Designing a minibinder against an Arenibacter DUF4296 protein

A helical surface that mixes nonpolar side chains with charged ones poses a chemical problem: a binder must cover the greasy parts while leaving the charges either paired or in water. The surface here belonged to a DUF4296 domain-containing protein from Arenibacter, and the sequence may be just one domain of it.

Target: MKKYLVAFSMVFMFSCGQKKVIEKPANLIPEKEMSDILYDVAILNAAKAINTSILQEQEIDPMAYIYAKYEIDSLQFVKSDAYYASIPLIYENIYTSVETRLVEAQKVIDDEKLKKKEEDSNKSKESLKKATNK

Starting binder: MFIIFLLFQHPEMMEFFRENPEEMEEFLERDEEIEEEARRRAEEGGGGDDDDADNIIRYLRSLLSLFLSTFRRYRAARR

Modelled complex:
């Protein structure tokens, strides 16, 4: 039931925004920067959806933060997104780039966890040596 | 919610689901599993920043993998 309500709402919103012929905006966000923006959008929306305590405490508006970070406005973003979405191969490449960055981010997290285990082991050995030398 | 936002940008993909309802059912079932796994990890993880970042990245990787694999099947079917 809930799945059909969400899907139905999305179809209704498509009916409101039918124009598929999208001219390239004069201030088009470059494809690389668009990928960076969409990566940040994905991260912040996922953090909000998973209910992380940091975002709840600070009451962050994700899109306002993103617009300030990249020095863009909502009209520029919406027009750029609509343009890229009208070219399916480019849109797929943008989201493939976002996925690649997520794979790289996972590797960084995994590597840092391994590094912390090694540092914690070394600190334990150093603390034992300090206590012995005292 | 994030994956539905992506579908919103591609009306041809919604037509693919209309023509292939079993693909839509599998897609929604997998999305629900991904959402539930993310919630379970958040409840089990104890709320550390590193654990939150890991959960977010795994959640998004799963969602984008689902979207991109489905989108590629749609594109292949349309050739």
């Amino acid at each position: 039931m809930k799945k059909y309500l969400v899907a139905f709402s999305m179809v209704f919103m498509f009916s409101c925004g039918q124009k598929k012929v999208i001219e390239k905006p004069a201030n088009l966000i470059p494809e690389k920067e668009m990928s960076d923006i969409l990566y940040d959008v994905a991260i912040l929306n996922a953090a909000k959806a998973i209910n992380t305590s940091i975002l709840q405490e600070q009451e962050i508006d994700p899109m306002a933060y993103i617009y300030a970070k990249y020095e863009i406005d909502s009209l520029q973003f919406v027009k750029s997104d609509a343009y890229y979405a009208s070219i399916p191969l480019i849109y797929e490449n943008i989201y493939t780039s976002v996925e690649t960055r997520l794979v790289e981010a996972q590797k960084v997290i995994d590597d840092e966890k391994l590094k912390k285990k090694e540092e914690d082991s070394n600190k334990s050995k150093e603390s034992l040596k300090k206590a012995t030398n005292k | 919610m994030f994956i539905i936002f992506l579908l919103f940008q591609h009306p041809e993909m919604m037509e693919f689901f209309r023509e292939n309802p079993e693909e839509m059912e599998e897609f929604l079932e997998r999305d629900e599993e991904i959402e539930e796994e993310a919630r379970r990890r958040a409840e089990e993880g104890g709320g550390g920043d590193d654990d939150d970042a890991d959960n977010i990245i795994r959640y998004l990787r799963s969602l984008l993998s689902l979207f991109l694999s489905t989108f590629r099947r749609y594109r292949a079917a349309r050739r």

The binder had 79 residues in four helices and met the target mainly through the fourth. All structures and binding outcomes were computed with a model rather than measured. Each mutant was made from the working design, the best so far, and compared with it. Mutations were always in the binder.

1. The first mutant changed glutamate 32 to lysine, arginine 58 to glycine and arginine 72 to lysine. Glu32 had no steady target contact, Arg58 lay against the target's Gln106, and Arg72 formed a salt bridge with its Glu92 and a hydrogen bond with its Thr96. The mutant ranked lower. Gly58 only grazed Gln106, and Lys72 touched Glu92 without either polar bond. Lysine's shorter reach or glycine's weak helix propensity may have been responsible.

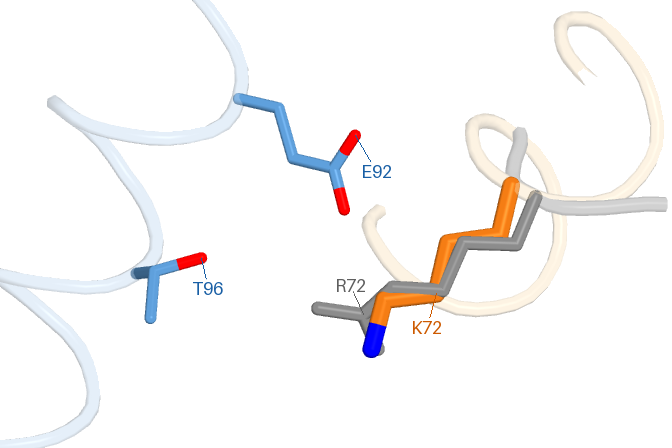
Arginine 72 to lysine, with the old side chain gray, the new one orange, and the target's Glu92 and Thr96 blue. The close-ups each come from a single predicted structure, whose polar contacts are dashed; some don't hold up in repeat predictions, and the text doesn't count them.

2. Phenylalanine 8 to proline, aspartate 50 to alanine and isoleucine 57 to lysine came together. On the target, Phe8 had touched Met10 and Phe14, Asp50 had paired with Lys116, and Ile57 had rested on Leu102 and Gln106. Binding was predicted to be severely impaired. Pro8 only brushed the target's Met13, Ala50 lost contact, and Lys57 lay against its Ala105 and Ile109. A proline in helix 1 and a charge on a nonpolar patch were both plausible causes.

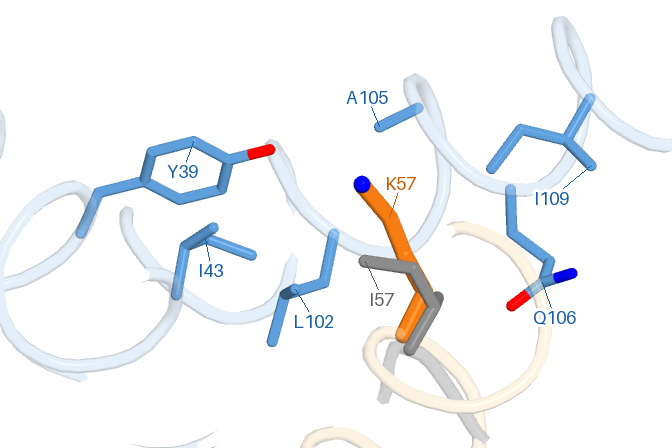
Isoleucine 57 to lysine beside the target's Leu102, Ala105, Gln106 and Ile109.

3. Next were isoleucine 4 to leucine, phenylalanine 8 to histidine and leucine 68 to phenylalanine. Ile4 and Phe8 had shared the target's Met10, Phe8 also reached its Phe14, and Leu68 met its Tyr95 and Glu99. By the model, this mutant was less likely to bind. Leu4 and His8 moved to the target's Val6 and Met13, respectively, while Phe68 added its Thr96. Disturbed packing along helix 1 may have outweighed that addition.

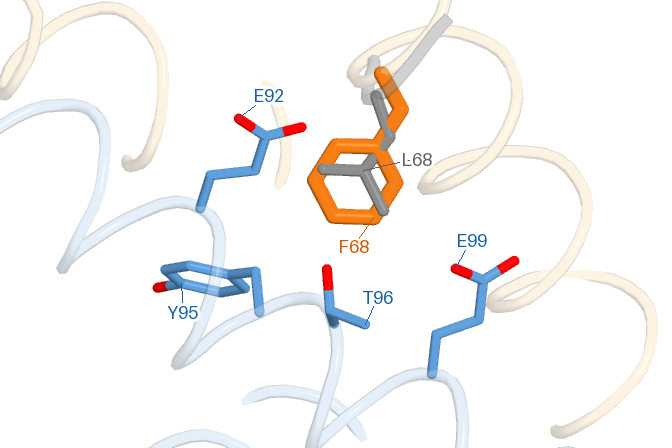
Leucine 68 to phenylalanine near the target's Tyr95, Thr96 and Glu99.

4. This mutant combined leucine 60 to glutamine with phenylalanine 71 to arginine. Leu60 had sat among the target's Ala42, Ile43, Ala46 and Leu102, and Phe71 against its Pro88 and Glu92. The mutant ranked far lower. Gln60 lost Ile43 but hydrogen-bonded to the Ala42 backbone, while Arg71 bonded to the Pro88 backbone and paired with Glu92. The new bonds probably could not repay the cost of pulling polar groups out of water.

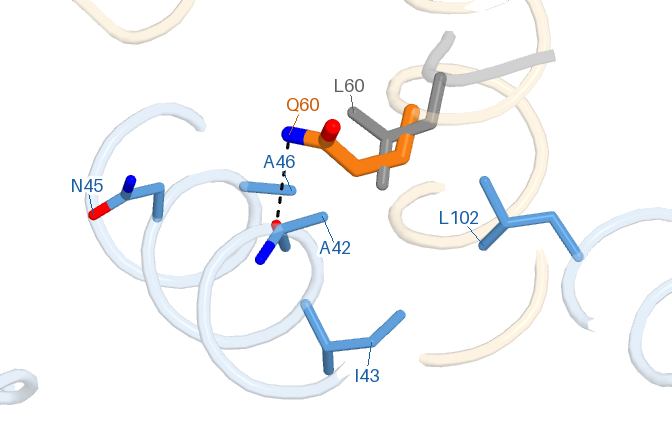
Leucine 60 to glutamine among the target's Ala42, Ile43, Ala46 and Leu102.

5. Glutamate 32 to serine altered a residue with no steady contact, and leucine 68 to tyrosine altered one resting on the target's Tyr95 and Glu99. The pair was predicted to impair binding. Tyr68 scarcely met Tyr95, and the binder's Arg72 lost its salt bridge. Both aromatic replacements at 68 had come in lower-ranked mutants, suggesting that leucine fitted better, though neither was tested alone.

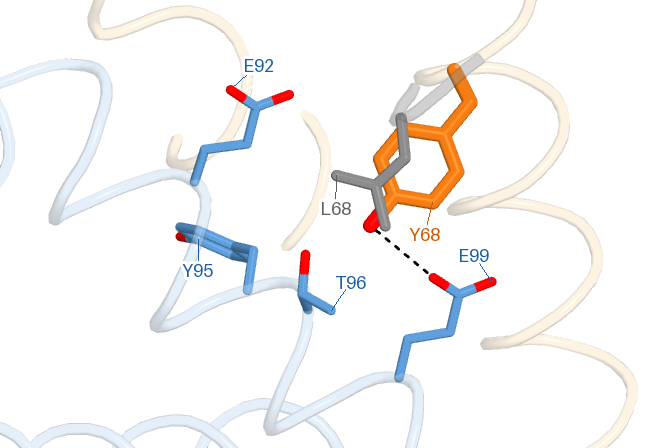
Leucine 68 to tyrosine near the target's Glu92, Tyr95 and Glu99.

6. Aspartate 50 to leucine, on its own, replaced the salt-bridge partner of the target's Lys116. The mutant ranked higher and became the working design. Leu50 settled against the target's Glu112 and Lys113. Charged side chains have nonpolar stems, and covering these was probably worth more than an ion pair competing with water.

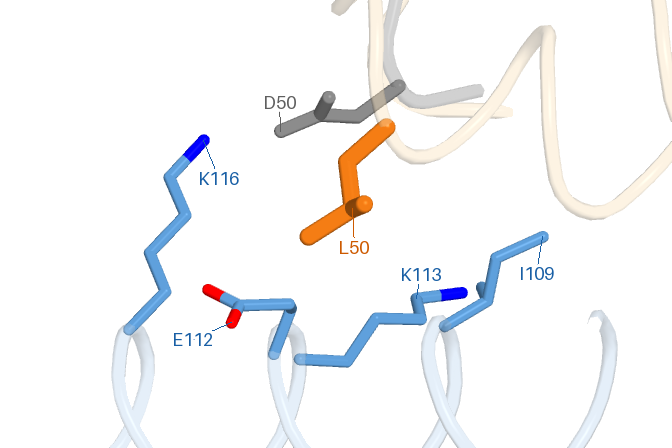
Aspartate 50 to leucine beside the target's Glu112, Lys113 and Lys116.

7. Leucine 6 to lysine was paired with alanine 38 to phenylalanine. Leu6 had touched the target's Tyr95, and Ala38 its Ile50. The model judged this mutant more likely to bind, and both mutations were kept. Lys6 retained Tyr95 and formed a salt bridge with the target's Asp81, while Phe38 covered its Ala46 as well as Ile50. The new charge pair, the broader packing or both could have helped.

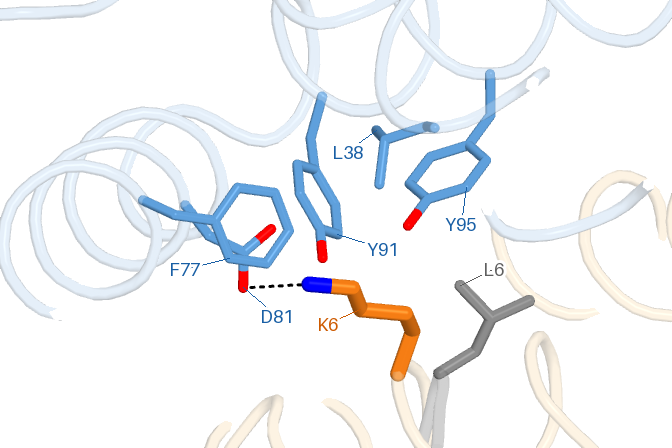
Leucine 6 to lysine near the target's Asp81 and Tyr95.

8. The mutations were methionine 1 to glutamine, leucine 7 to phenylalanine and aspartate 51 to glutamate. Only Asp51 had a steady contact, a salt bridge with the target's Lys113. The set was predicted to improve binding and was carried forward. Glu51 kept the bridge, and Gln1 and Phe7 stayed off the target, so their own contacts did not explain the gain. It may have been indirect: the binder's His10 now hydrogen-bonded to the target's Asp81, and the binder's Met13 reached the target's Tyr91.

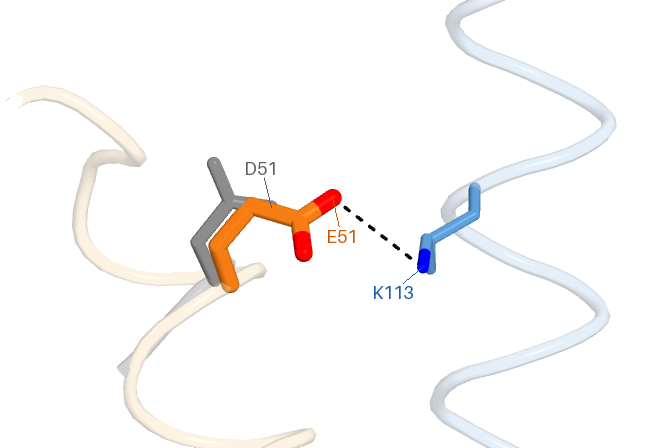
Aspartate 51 to glutamate beside the target's Lys113.

9. Arginine 58 to lysine accompanied phenylalanine 71 to glycine. In the working design, Arg58 touched the target's Gln106 and paired with its Asp110, while Phe71 covered its Pro88, Tyr91 and Glu92. The mutant ranked lower. Lys58 kept only Gln106, Gly71 had no steady contact, and the binder shifted on the target. Removing the ring probably took away a support, though the lost salt bridge may also have mattered.

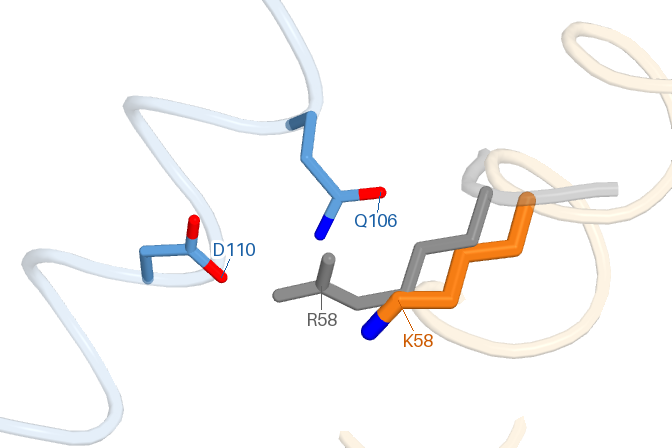
Arginine 58 to lysine near the target's Gln106 and Asp110.

10. Here the changes were phenylalanine 38 to tyrosine, tyrosine 59 to tryptophan and phenylalanine 71 to leucine. Phe38 had covered the target's Ala46, Ala49 and Ile50, Tyr59 its Ala46, and Phe71 its Pro88, Tyr91 and Glu92. By the model, binding became less likely. Tyr38 held only Ile50, Trp59 gained no partner, and Leu71 missed Pro88. Even these conservative swaps seemed to loosen the fit.

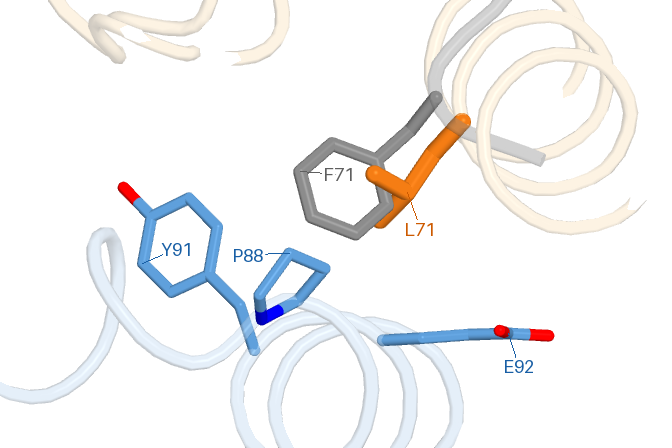
Phenylalanine 71 to leucine beside the target's Pro88, Tyr91 and Glu92.

11. Leucine 64 to proline changed a residue in the middle of helix 4 that lay against the target's Tyr95, Glu99 and Leu102. The mutant ranked much lower. Pro64 only skimmed Glu99 and Leu102, and the binder shifted. Proline cannot donate a backbone hydrogen bond, so it probably distorted the main binding helix besides removing leucine's packing.

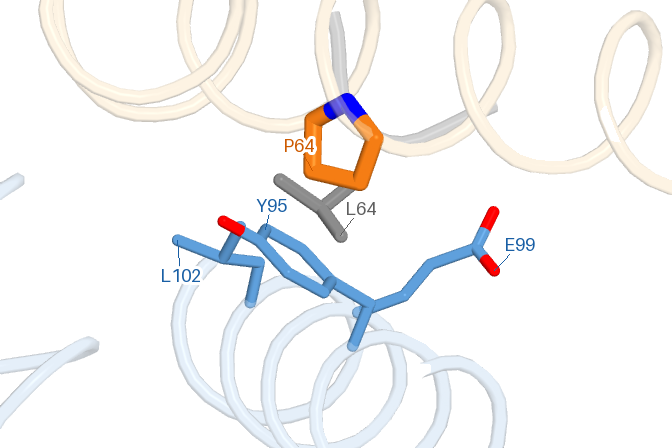
Leucine 64 to proline near the target's Tyr95, Glu99 and Leu102.

12. Leucine 50 to glutamate was tried with phenylalanine 71 to valine. Leu50 had rested on the target's Glu112 and Lys113, and Phe71 on its Pro88, Tyr91 and Glu92. The combination was predicted to impair binding. Glu50 restored the salt bridge with the target's Lys116, and Val71 hardly reached Glu92. Nonpolar cover was lost at both positions, and the ion pair apparently did not compensate.

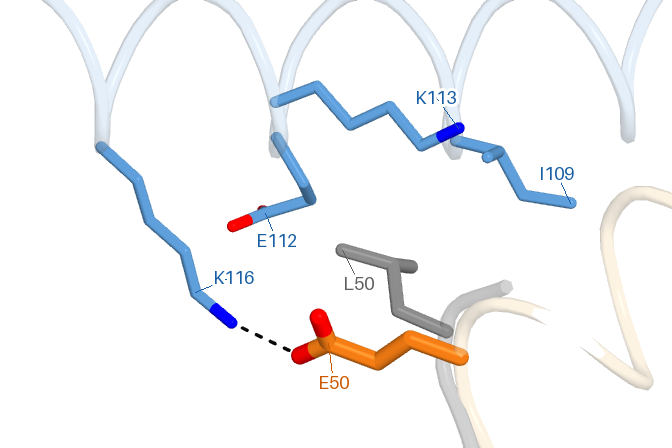
Leucine 50 to glutamate beside the target's Glu112, Lys113 and Lys116.

13. This mutant carried arginine 58 to leucine, tyrosine 74 to serine and arginine 75 to glutamate. On the target, Arg58 had engaged Gln106 and Asp110, Tyr74 had touched Pro88, and Arg75 had lain across Pro88 and Leu89 while pairing with Glu92. It ranked below the working design. Leu58 only brushed Gln106, Ser74 lost contact, and Glu75 kept Pro88 alone. Any of these losses might have contributed.

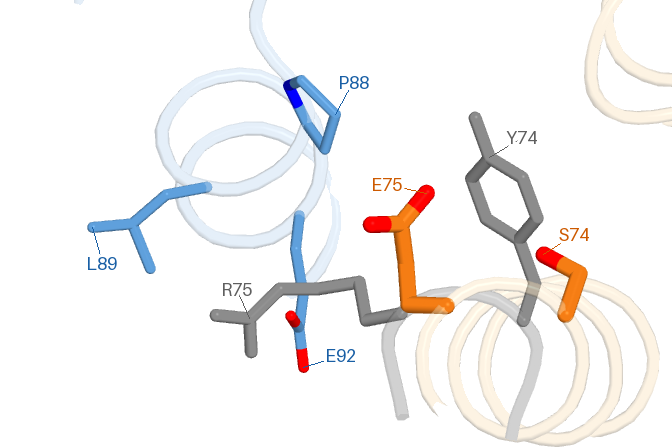
Tyrosine 74 to serine and arginine 75 to glutamate near the target's Pro88, Leu89 and Glu92.

14. Glutamate 32 to arginine came with phenylalanine 71 to valine. Glu32 had no steady contact, whereas Phe71 spanned the target's Pro88, Tyr91 and Glu92. The model found the mutant less likely to bind. Arg32 also stayed off the target, and Val71 met only Glu92. Valine's small size was the likelier cause, although an indirect effect of Arg32 could not be excluded.

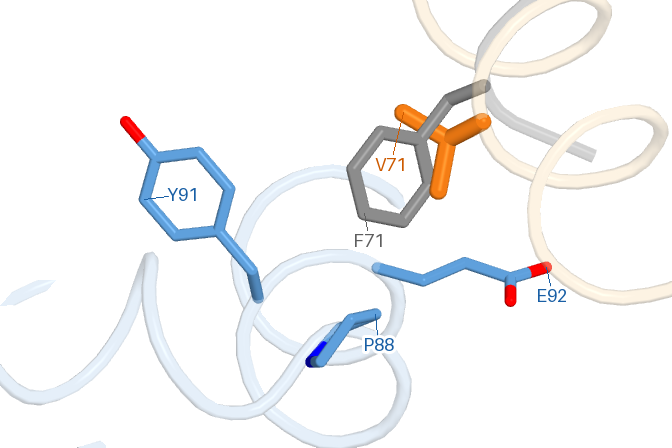
Phenylalanine 71 to valine beside the target's Pro88, Tyr91 and Glu92.

15. Aspartate 52 to glutamate lengthened a side chain that touched the target's Ile50. This single mutation was predicted to impair binding. Glu52 left Ile50 and only grazed the target's Thr52, while the binder's Phe38 lost the target's Ala46. With the charge unchanged, the extra carbon seemed to have upset the local fit.

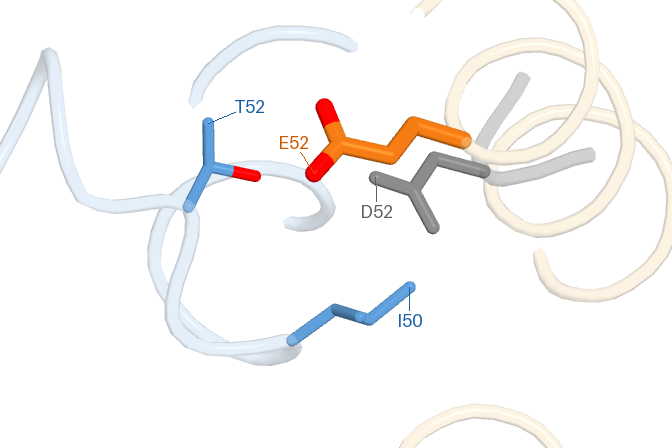
Aspartate 52 to glutamate near the target's Ile50 and Thr52.

16. Leucine 50 to glutamine was combined with aspartate 54 to tyrosine. Leu50 had covered the target's Glu112 and Lys113. Asp54 had hydrogen-bonded to the target's Gln106, touched Ile109 and paired with Lys113, despite sitting near the like-charged Asp110. The mutant ranked lower. Gln50 hydrogen-bonded to Glu112, and Tyr54 kept only Ile109. Relieving the repulsion apparently did not offset the lost packing and polar bonds.

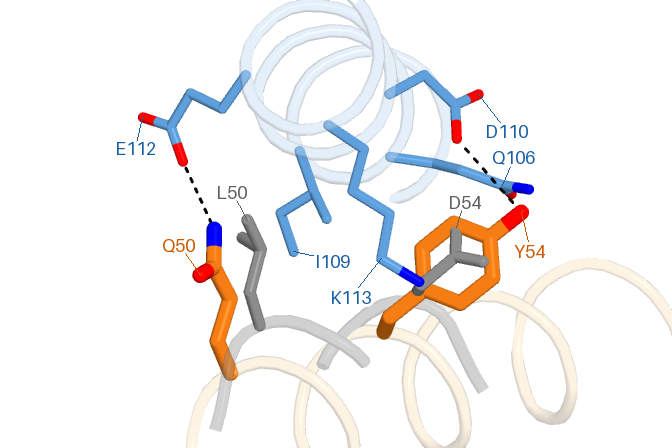
Leucine 50 to glutamine and aspartate 54 to tyrosine near the target's Gln106, Ile109, Glu112 and Lys113.

17. Arginine 75 to aspartate reversed the charge of a residue that touched the target's Pro88 and Leu89 and paired with its Glu92. The ranking was essentially unchanged, and the working design stayed as it was. Asp75 kept Pro88 but put a negative charge near Glu92. The salt bridge therefore seemed dispensable, perhaps because water screened charges near the helix's end.

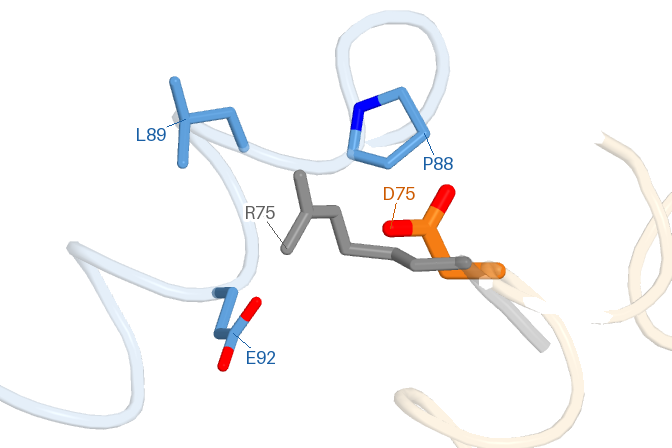
Arginine 75 to aspartate near the target's Pro88, Leu89 and Glu92.

18. Arginine 75 to histidine replaced the same partner of the target's Pro88, Leu89 and Glu92. By the model, this mutant was less likely to bind. His75 touched only Pro88, and elsewhere the binder's Leu64 and Arg78 lost the target's Leu102 and Pro88, respectively. Because aspartate was tolerated, the missing salt bridge could not explain the result, and the contacts left the cause uncertain.

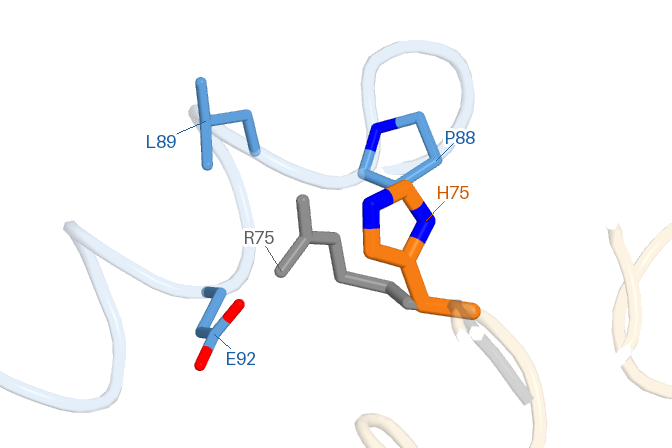
Arginine 75 to histidine near the target's Pro88, Leu89 and Glu92.

The best design overall was mutant 8, carrying Gln1, Lys6, Phe7, Phe38, Leu50 and Glu51. It ranked far higher than the starting binder, and its interface was predicted with confidence.

Final binder: QFIIFKFFQHPEMMEFFRENPEEMEEFLERDEEIEEEFRRRAEEGGGGDLEDADNIIRYLRSLLSLFLSTFRRYRAARR

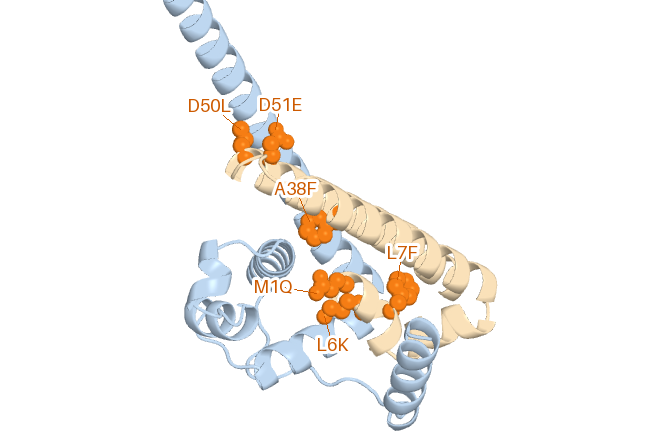
The final complex, with the target pale blue, the binder pale orange and the side chains that differ from the start as orange spheres.

The predictions favored a binder with an unbroken helix 4 presenting a nonpolar stripe. Ile57, Leu60, Leu64 and Leu68 supplied aliphatic side chains for the target's surface around Ala42, Ala46, Tyr95 and Leu102. At one end, Phe71 laid a large ring over the target's Pro88 and Tyr91. At the other, leucine at 50 was preferred to aspartate against the target's Glu112 and Lys113. Phe38 extended the cover to the target's Ala46, Ala49 and Ile50.

Around that stripe, the favored design paired binder Lys6 with target Asp81, Glu51 and Asp54 with Lys113, Arg58 with Asp110, and Arg72 with Glu92. It kept the short aspartate at 52, while position 75 tolerated aspartate but not histidine. The predictions argued against proline in the binding helices, polar side chains within the stripe, aromatics at 68 and smaller residues at 71. Only positions 50, 52, 64 and 75 were changed singly, so the other preferences were less certain.